A proline sits in an exposed loop of our target, with a methionine, a valine and a tyrosine following right behind it. Together with the neighbouring helices, that greasy stretch makes up the site we are looking at. The target is a lipoprotein from Pseudoalteromonas, possibly just one domain of it, and the binder is a nanobody. Every structure here, and every rise or fall in binding, comes from computation and has not been checked by experiment.

Here is the target: MKWMMALTTVSVIGIGLACNSIYSEFKFLQSNQNVQEISSSMYESIIWHIDIYNNPTFYSKTSQYFDDELINTVEYQQLQILASKQSTPMVYINVSNKDLLQTKLHFRKVLKIKADTKLFAQQK

And here is the nanobody we start from: QVQLQESGGGLVQAGGSLKLSCTASGLTSSIYALGWFRQIARKKREFVASIRSISGNTNYLDSVKGRFIISRDDAKNTLYLQMNSLKPEDTAVYYCAAFELVPVDGFNFATIYWGQGTQVTVSS

Modelled complex:
């Protein structure tokens, strides 16, 4: 197996005893590099989508992903795919200078308020 | 530049029907959906219906499914909302919207262009 394929351009398969170990390590490293917490703007975009569309399926999936108090880029992509399938496109809300911790506290409060409303509580 | 103008609002009795129109100009190939939103007094603007530009796939707010029909006439650049079996709860300012695809940080977002709105009042 050639080492250069795994580290420079794509997920690359290592073969053999040493290659299997390297493939596992490369996949772990690439997964960690590509999976990050989303930005404050992306959290606000999720809030906007929930508020505007009143979509219980999108809300339920969002709440599931936020169980560990973090939404990562892979989970965000799934939310975007769900929104696209429902013809309810996600809108970018630019709050690039907003503190992430304060944004997440606000996000948590919004999710709790939505869980208590008659619309989402009845449709869960 | 995208411009949207609504018409057809007015006063109607409960159980009645009304057809809203939205004339669009300046639509580009990056406009991938059109829609209707409404703002009920003292509430946030909410989604009502959308139609995808290419596929024609539609989506509706659950409370209007089976009563409202979104459609378009491409020759006239006009979006319609047929509203049947109107209820006092449907009283709102109705807004036409156009969705433009905007890539941000590897994610596909929408920018929304709004019309000025048209008042619909449903008397009991």
């Amino acid at each position: 197996m050639k080492w250069m394929m795994a580290l420079t351009t794509v997920s690359v398969i290592g073969i053999g005893l040493a290659c299997n170990s390297i493939y596992s390590e490369f996949k772990f490293l690439q997964s960690n590099q590509n999976v990050q917490e989303i930005s404050s703007s992306m959290y606000e975009s999720i809030i906007w989508h929930i508020d505007i569309y009143n979509n219980p399926t999108f809300y339920s999936k969002t709440s599931q992903y936020f169980d560990d108090e973090l939404i990562n880029t892979v989970e965000y992509q799934q939310l975007q795919i769900l929104a696209s399938k429902q013809s309810t496109p996600m809108v970018y809300i630019n709050v690039s200078n907003k503190d992430l911790l304060q944004t997440k506290l606000h996000f948590r409060k919004v999710l709790k308020i939505k869980a208590d409303t008659k619309l989402f509580a009845q449709q869960k | 530049q995208v411009q949207l103008q609504e018409s057809g609002g007015g006063l109607v009795q409960a159980g009645g029907s009304l057809k809203l129109s939205c004339t669009a100009s300046g639509l580009t190939s990056s406009i991938y959906a059109l829609g209707w939103f409404r703002q009920i007094a003292r509430k946030k603007r909410e989604f009502v219906a959308s139609i995808r530009s290419i596929s024609g796939n539609t989506n509706y707010l659950d409370s209007v499914k089976g009563r409202f029909i979104i459609s378009r006439d491409d020759a006239k650049n006009t979006l319609y909302l047929q509203m049947n079996s109107l209820k006092p709860e449907d009283t709102a300012v109705y807004y036409c919207a156009a969705f433009e695809l905007v890539p941000v940080d590897g994610f596909n977002f929408a920018t929304i262009y709004w019309g000025q709105g048209t008042q619909v009042t449903v008397s009991s």

We number straight along each chain, without an antibody numbering scheme. The proline is the target's P89, and the binder surrounds it with Y32 from CDR1 and F99 and A110 from CDR3. Further along, CDR3 lays F107 against the target's helices and F109 between helix and loop. CDR2 hydrogen-bonds to the target's backbone at S84, Q86 and S87. The framework joins in too, with F37 and F47 around the target's I52 and Y53, and K44 in a salt bridge with its D51. Each change is written for the binder and is made on, and compared with, the best design so far.

We begin with F109M in CDR3, and the modelled interaction gets weaker. The phenylalanine rests against the target's Y76, M90, V91 and Y92. With methionine, the model cannot place the binder reliably, so we have no new contacts to read. Methionine is hydrophobic too, but a flexible chain is probably a poor substitute for a flat ring among those tyrosines. We keep F109.

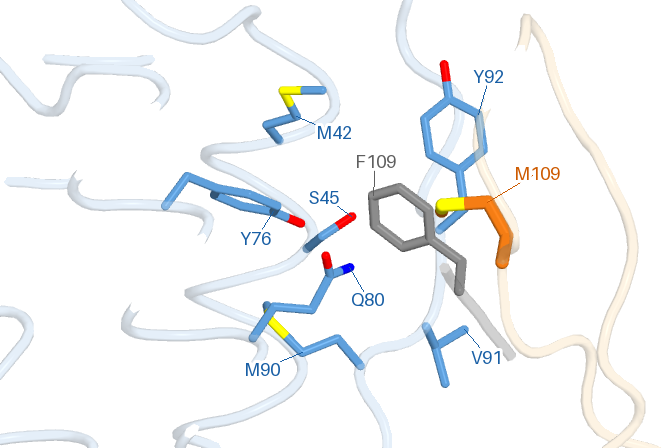
F109M, laid onto the earlier pose near the target's Y76, M90, V91 and Y92, with the old side chain in gray, the new one in orange and target residues in blue. The close-ups each come from a single predicted structure, whose polar contacts are dashed; the text counts only contacts that most of the models share.

With Y32F in CDR1, computed binding stays about level. Either ring lies against the target's P89, although the pose shifts. Aromatic faces pair well with proline rings, and the hydroxyl seems to add little to that pairing. The tyrosine stays.

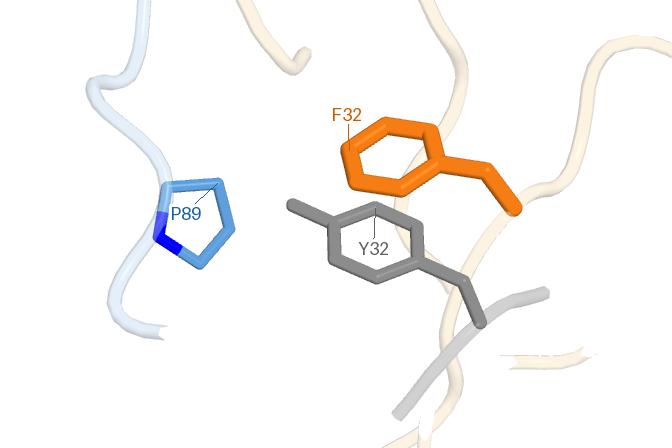
Y32F beside the target's P89.

Now take S50E in CDR2, which is expected to reduce affinity. The serine hydrogen-bonds to the backbone of the target's S87, and the glutamate version finds no dependable way to dock. A plausible reading is that a longer, charged side chain does not fit where a short hydroxyl reaches the backbone. We set it aside.

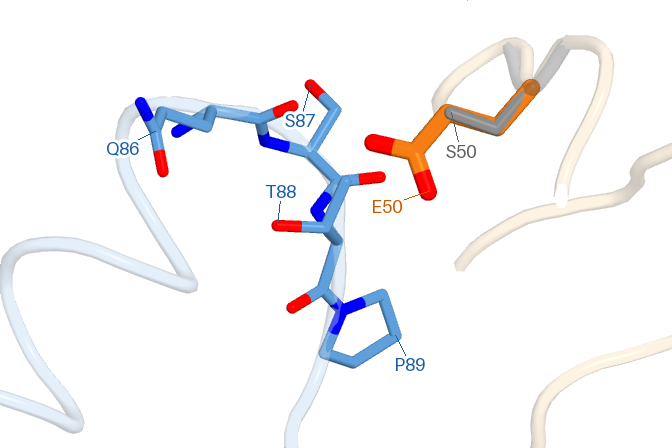
S50E, overlaid on the earlier pose, with the target's Q86, S87, T88 and P89.

At the same position, S50T is predicted to bind more tightly. Threonine keeps the hydrogen bond to the backbone of the target's S87. The pose shifts, and the binder's F109 loses its contact with the target's V91. Those contacts do not explain the gain, though the added methyl may fill a little space or steady the hydroxyl. This becomes the best design so far, and we carry T50 forward.

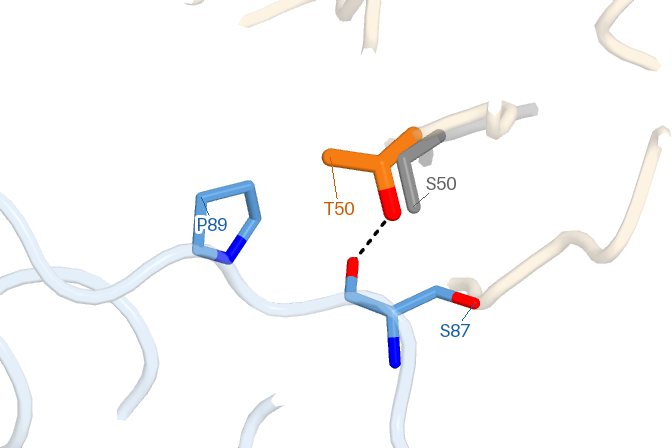
S50T next to the target's S87 and P89.

Back in CDR3 we have F109Y, and computed binding goes down. In the current pose, the phenylalanine touches the target's S45, Y76, M90 and Y92. Tyrosine trades S45 for V91 and adds a hydrogen bond to Y76. But elsewhere the binder gives up packing, of N59 on the target's Q86, F99 on V91 and F107 on T73. Making room for the hydroxyl may cost more than its bond repays. Since methionine also falls short, the spot seems to prefer an unadorned ring, and F109 remains.

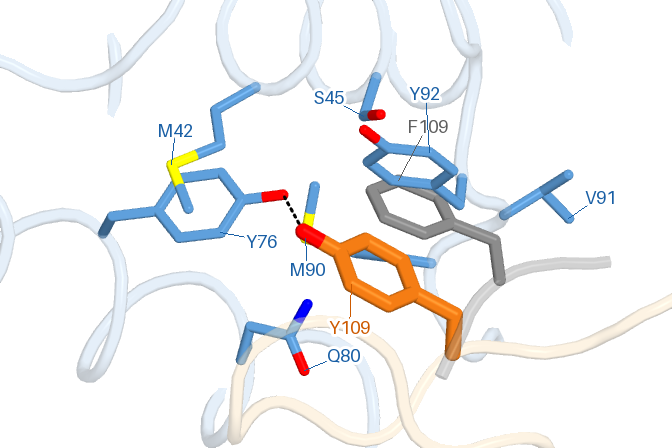
F109Y among the target's S45, Y76, M90, V91 and Y92.

Y32F comes up again, now alongside T50, and predicted affinity is essentially unchanged. The ring still sits on the target's P89, while the binder's R52 loses a hydrogen bond to the target's S84. So in both backgrounds the hydroxyl looks dispensable, but removing it earns nothing, and we stay with Y32.

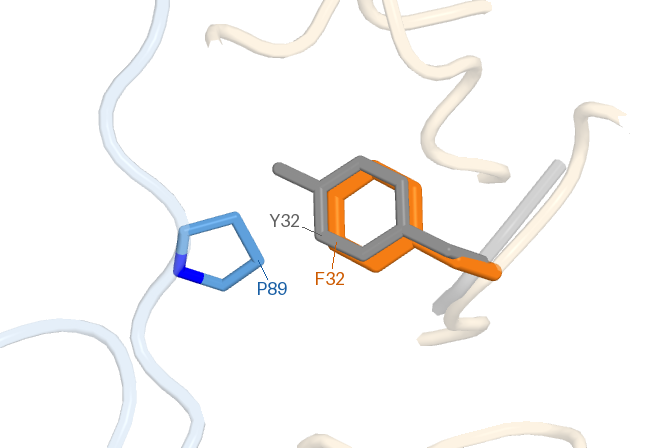
Y32F and the target's P89, in the design carrying T50.

Next is F107L in CDR3, which is far less likely to bind, by the model. The phenylalanine spans a helical patch of the target made of M42, T73, Y76, Q77 and Q80. With leucine, no convincing complex emerges. A smaller, branched side chain presumably cannot cover the surface that the ring covers. F107 is retained.

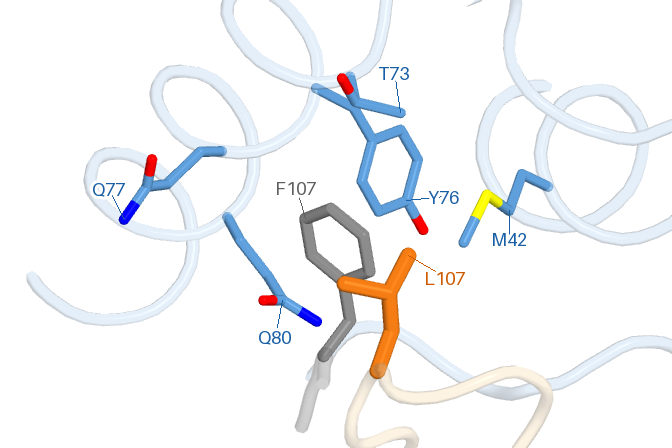
F107L, superimposed on the earlier pose, with the target's M42, T73, Y76, Q77 and Q80.

With F99L, also in CDR3, the modelled interaction gets much weaker. F99 presses on the target's P89 and V91, and the leucine version has no position on the target that we can trust. It may be that the proline needs a broad aromatic face against it here, and hydrophobicity alone is not enough. We leave F99 in place.

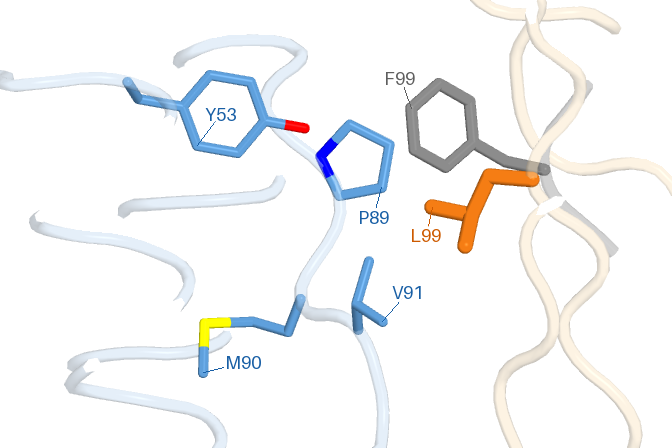
F99L, placed on the earlier pose, near the target's Y53, P89, M90 and V91.

In CDR2, N59S is expected to enhance affinity. The asparagine hydrogen-bonds to the backbone of the target's Q86 and also leans on that residue. Serine keeps the bond and leans on S87 instead. Meanwhile, the binder's R52 loses its hydrogen bonding to the target's S84, so this is no simple matter of adding bonds. Perhaps the shorter side chain lets CDR2 settle more comfortably against the loop. The best design so far now carries T50 and S59.

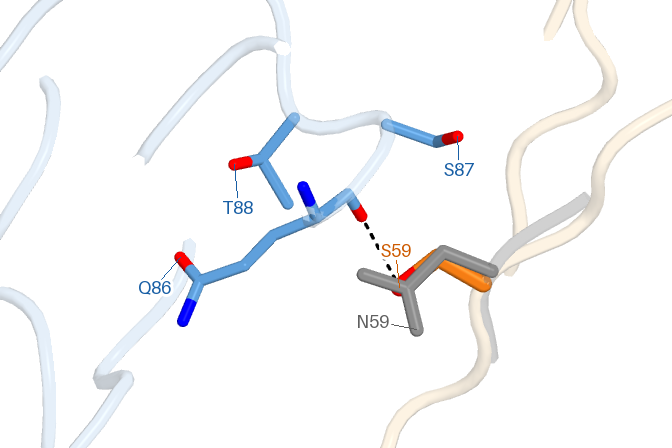
N59S alongside the target's Q86, S87 and T88.

On that background we see F107L again, and computed binding drops sharply. The ring it replaces still covers the target's M42, T73, Y76, Q77 and Q80, and once more the model cannot settle on a pose with leucine. The repeat supports the idea that this patch needs a broad side chain, and we hold on to F107.

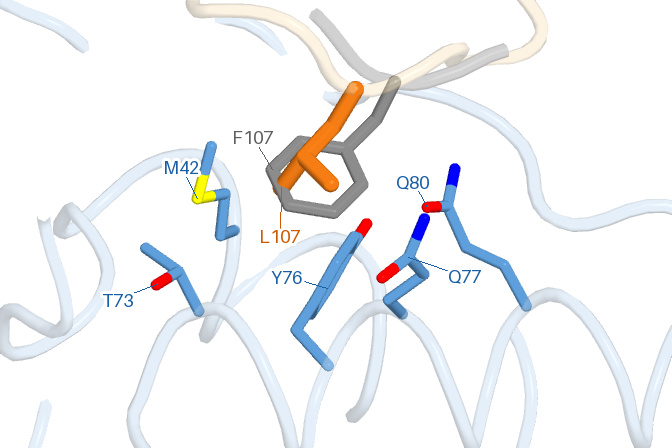
F107L in the design carrying S59, laid onto the earlier pose, with the target's M42, T73, Y76, Q77 and Q80.

What about F99W? It is predicted to bind far more weakly. The phenylalanine fits against the target's P89 and V91, whereas tryptophan leaves the placement of the binder uncertain. Put this beside the leucine result, and being aromatic is evidently not enough either. The space seems matched to the size and shape of phenylalanine, which we keep.

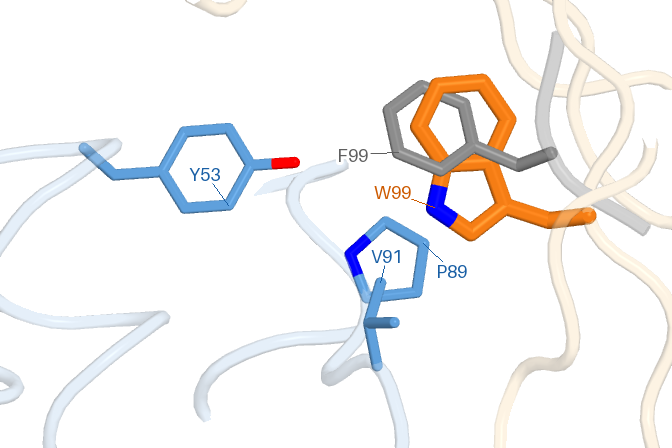
F99W, set on the earlier pose, with the target's Y53, P89 and V91.

With G106T in CDR3, computed binding goes down. The glycine only grazes the target's K27, and threonine makes no lasting contact of its own. Nearby, the binder's F109 loses its packing on the target's M90. Glycine allows backbone angles that a branched residue resists, so the change may disturb the loop that presents F107 and F109. The glycine stays.

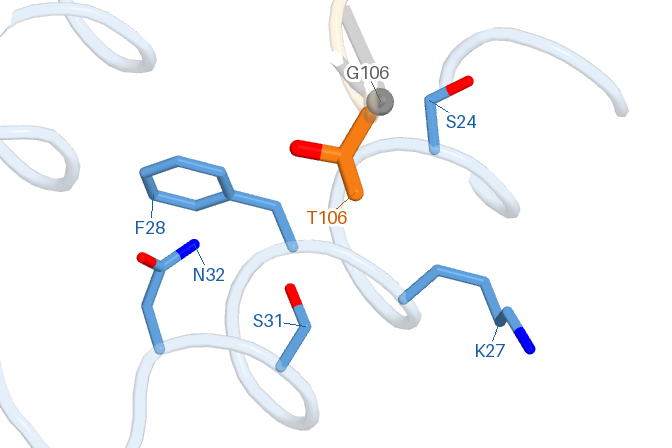
G106T, with the old binder laid onto the new pose, near the target's S24, K27, F28, S31 and N32.

T58K in CDR2 leaves the modelled interaction about as strong as before. The threonine just brushes the target's S87, and the lysine has no consistent partner on the target. It probably points into solvent, where a charge is easily tolerated and adds little. We do not take it forward.

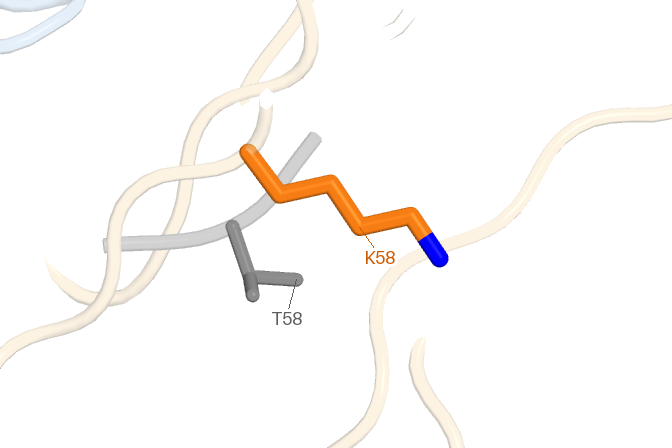
T58K, with no target residue close enough to be drawn.

For V104I in CDR3, expected affinity hardly moves. Valine and isoleucine both rest on the target's Y92. The extra carbon apparently finds nothing more to grip and nothing to clash with, so we continue with valine.

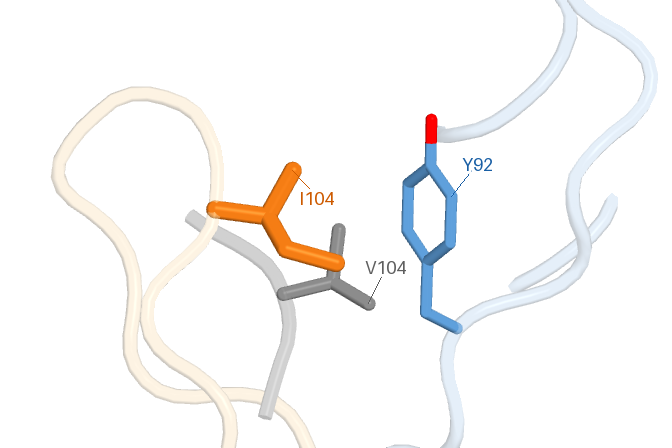
V104I against the target's Y92.

Then comes I112P, toward the end of CDR3, and the modelled interaction gets stronger. Proline touches the target's V91 just as isoleucine does, but the pose shifts. The binder's R52 regains its hydrogen bond to the backbone of the target's S84, and its A110 packs on P89 again, while its S59 comes away from S87. Proline restricts the backbone, so it may hold CDR3 in a shape that suits the target's loop. P112 joins T50 and S59 in the best design so far.

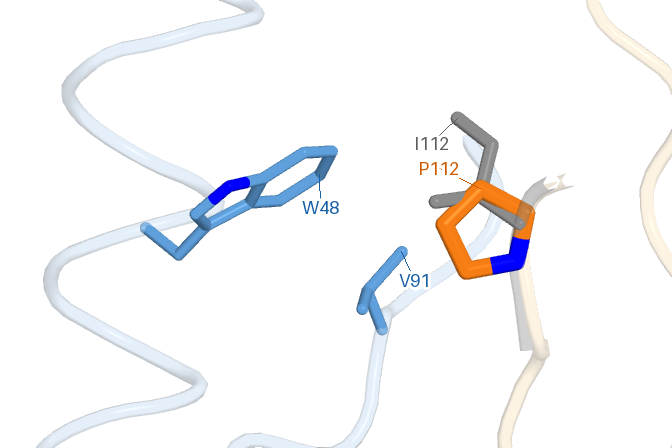
I112P near the target's W48 and V91.

At that same position, P112F is expected to reduce affinity greatly. The proline sits against the target's V91, and with phenylalanine the model offers no credible arrangement of the pair. Lost rigidity is unlikely to be the whole story, because isoleucine is accommodated here. More likely, the ring is also too bulky for the space. We keep the proline.

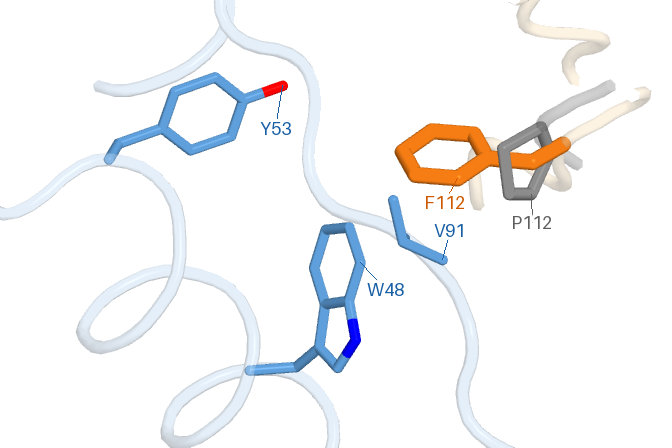
P112F, overlaid on the earlier pose, with the target's W48, Y53 and V91.

That leaves the design with S50T, N59S and I112P as the best overall. It is predicted to bind much more tightly than the starting nanobody, although confidence in its modelled interface is only moderate.

Here is its sequence: QVQLQESGGGLVQAGGSLKLSCTASGLTSSIYALGWFRQIARKKREFVATIRSISGNTSYLDSVKGRFIISRDDAKNTLYLQMNSLKPEDTAVYYCAAFELVPVDGFNFATPYWGQGTQVTVSS

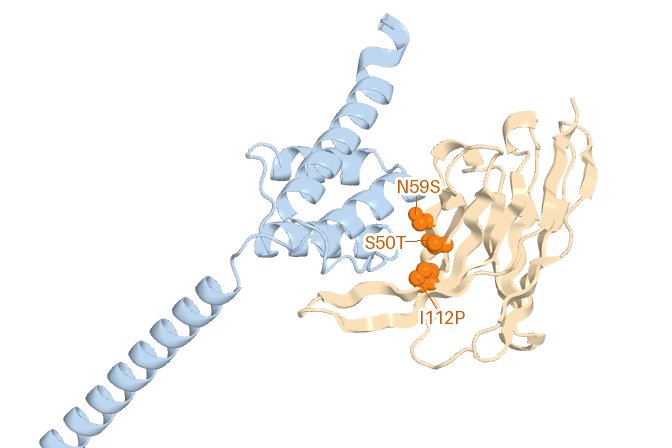
The whole final complex, with the target in pale blue, the binder in pale orange and the side chains changed from the start as orange spheres.

So what does this target want from a binder? The predictions favor an interface carried by phenylalanines in CDR3: F99 on the target's P89 and V91, F107 across the helical patch around Y76 and Q80, and F109 against Y76 and the stretch from M90 to Y92. In CDR2 they favor short hydroxyl side chains that reach the target's backbone, T50 for S87 and S59 for Q86. They also favor glycine at 106 and a compact, rigid proline at 112. Either tyrosine or phenylalanine serves at binder position 32, valine or isoleucine at 104, and threonine or lysine at 58. The framework contacts with the target's D51, I52 and Y53 persist, but they are never varied, so we cannot say how much they matter.

The predictions argue against swapping those CDR3 rings for aliphatic side chains, enlarging the rings at 99 or 109, placing a long, charged residue at 50, branching at 106 or putting a bulky ring at 112. Against this site, the model favors a close fit of size and shape, even over an added hydrogen bond.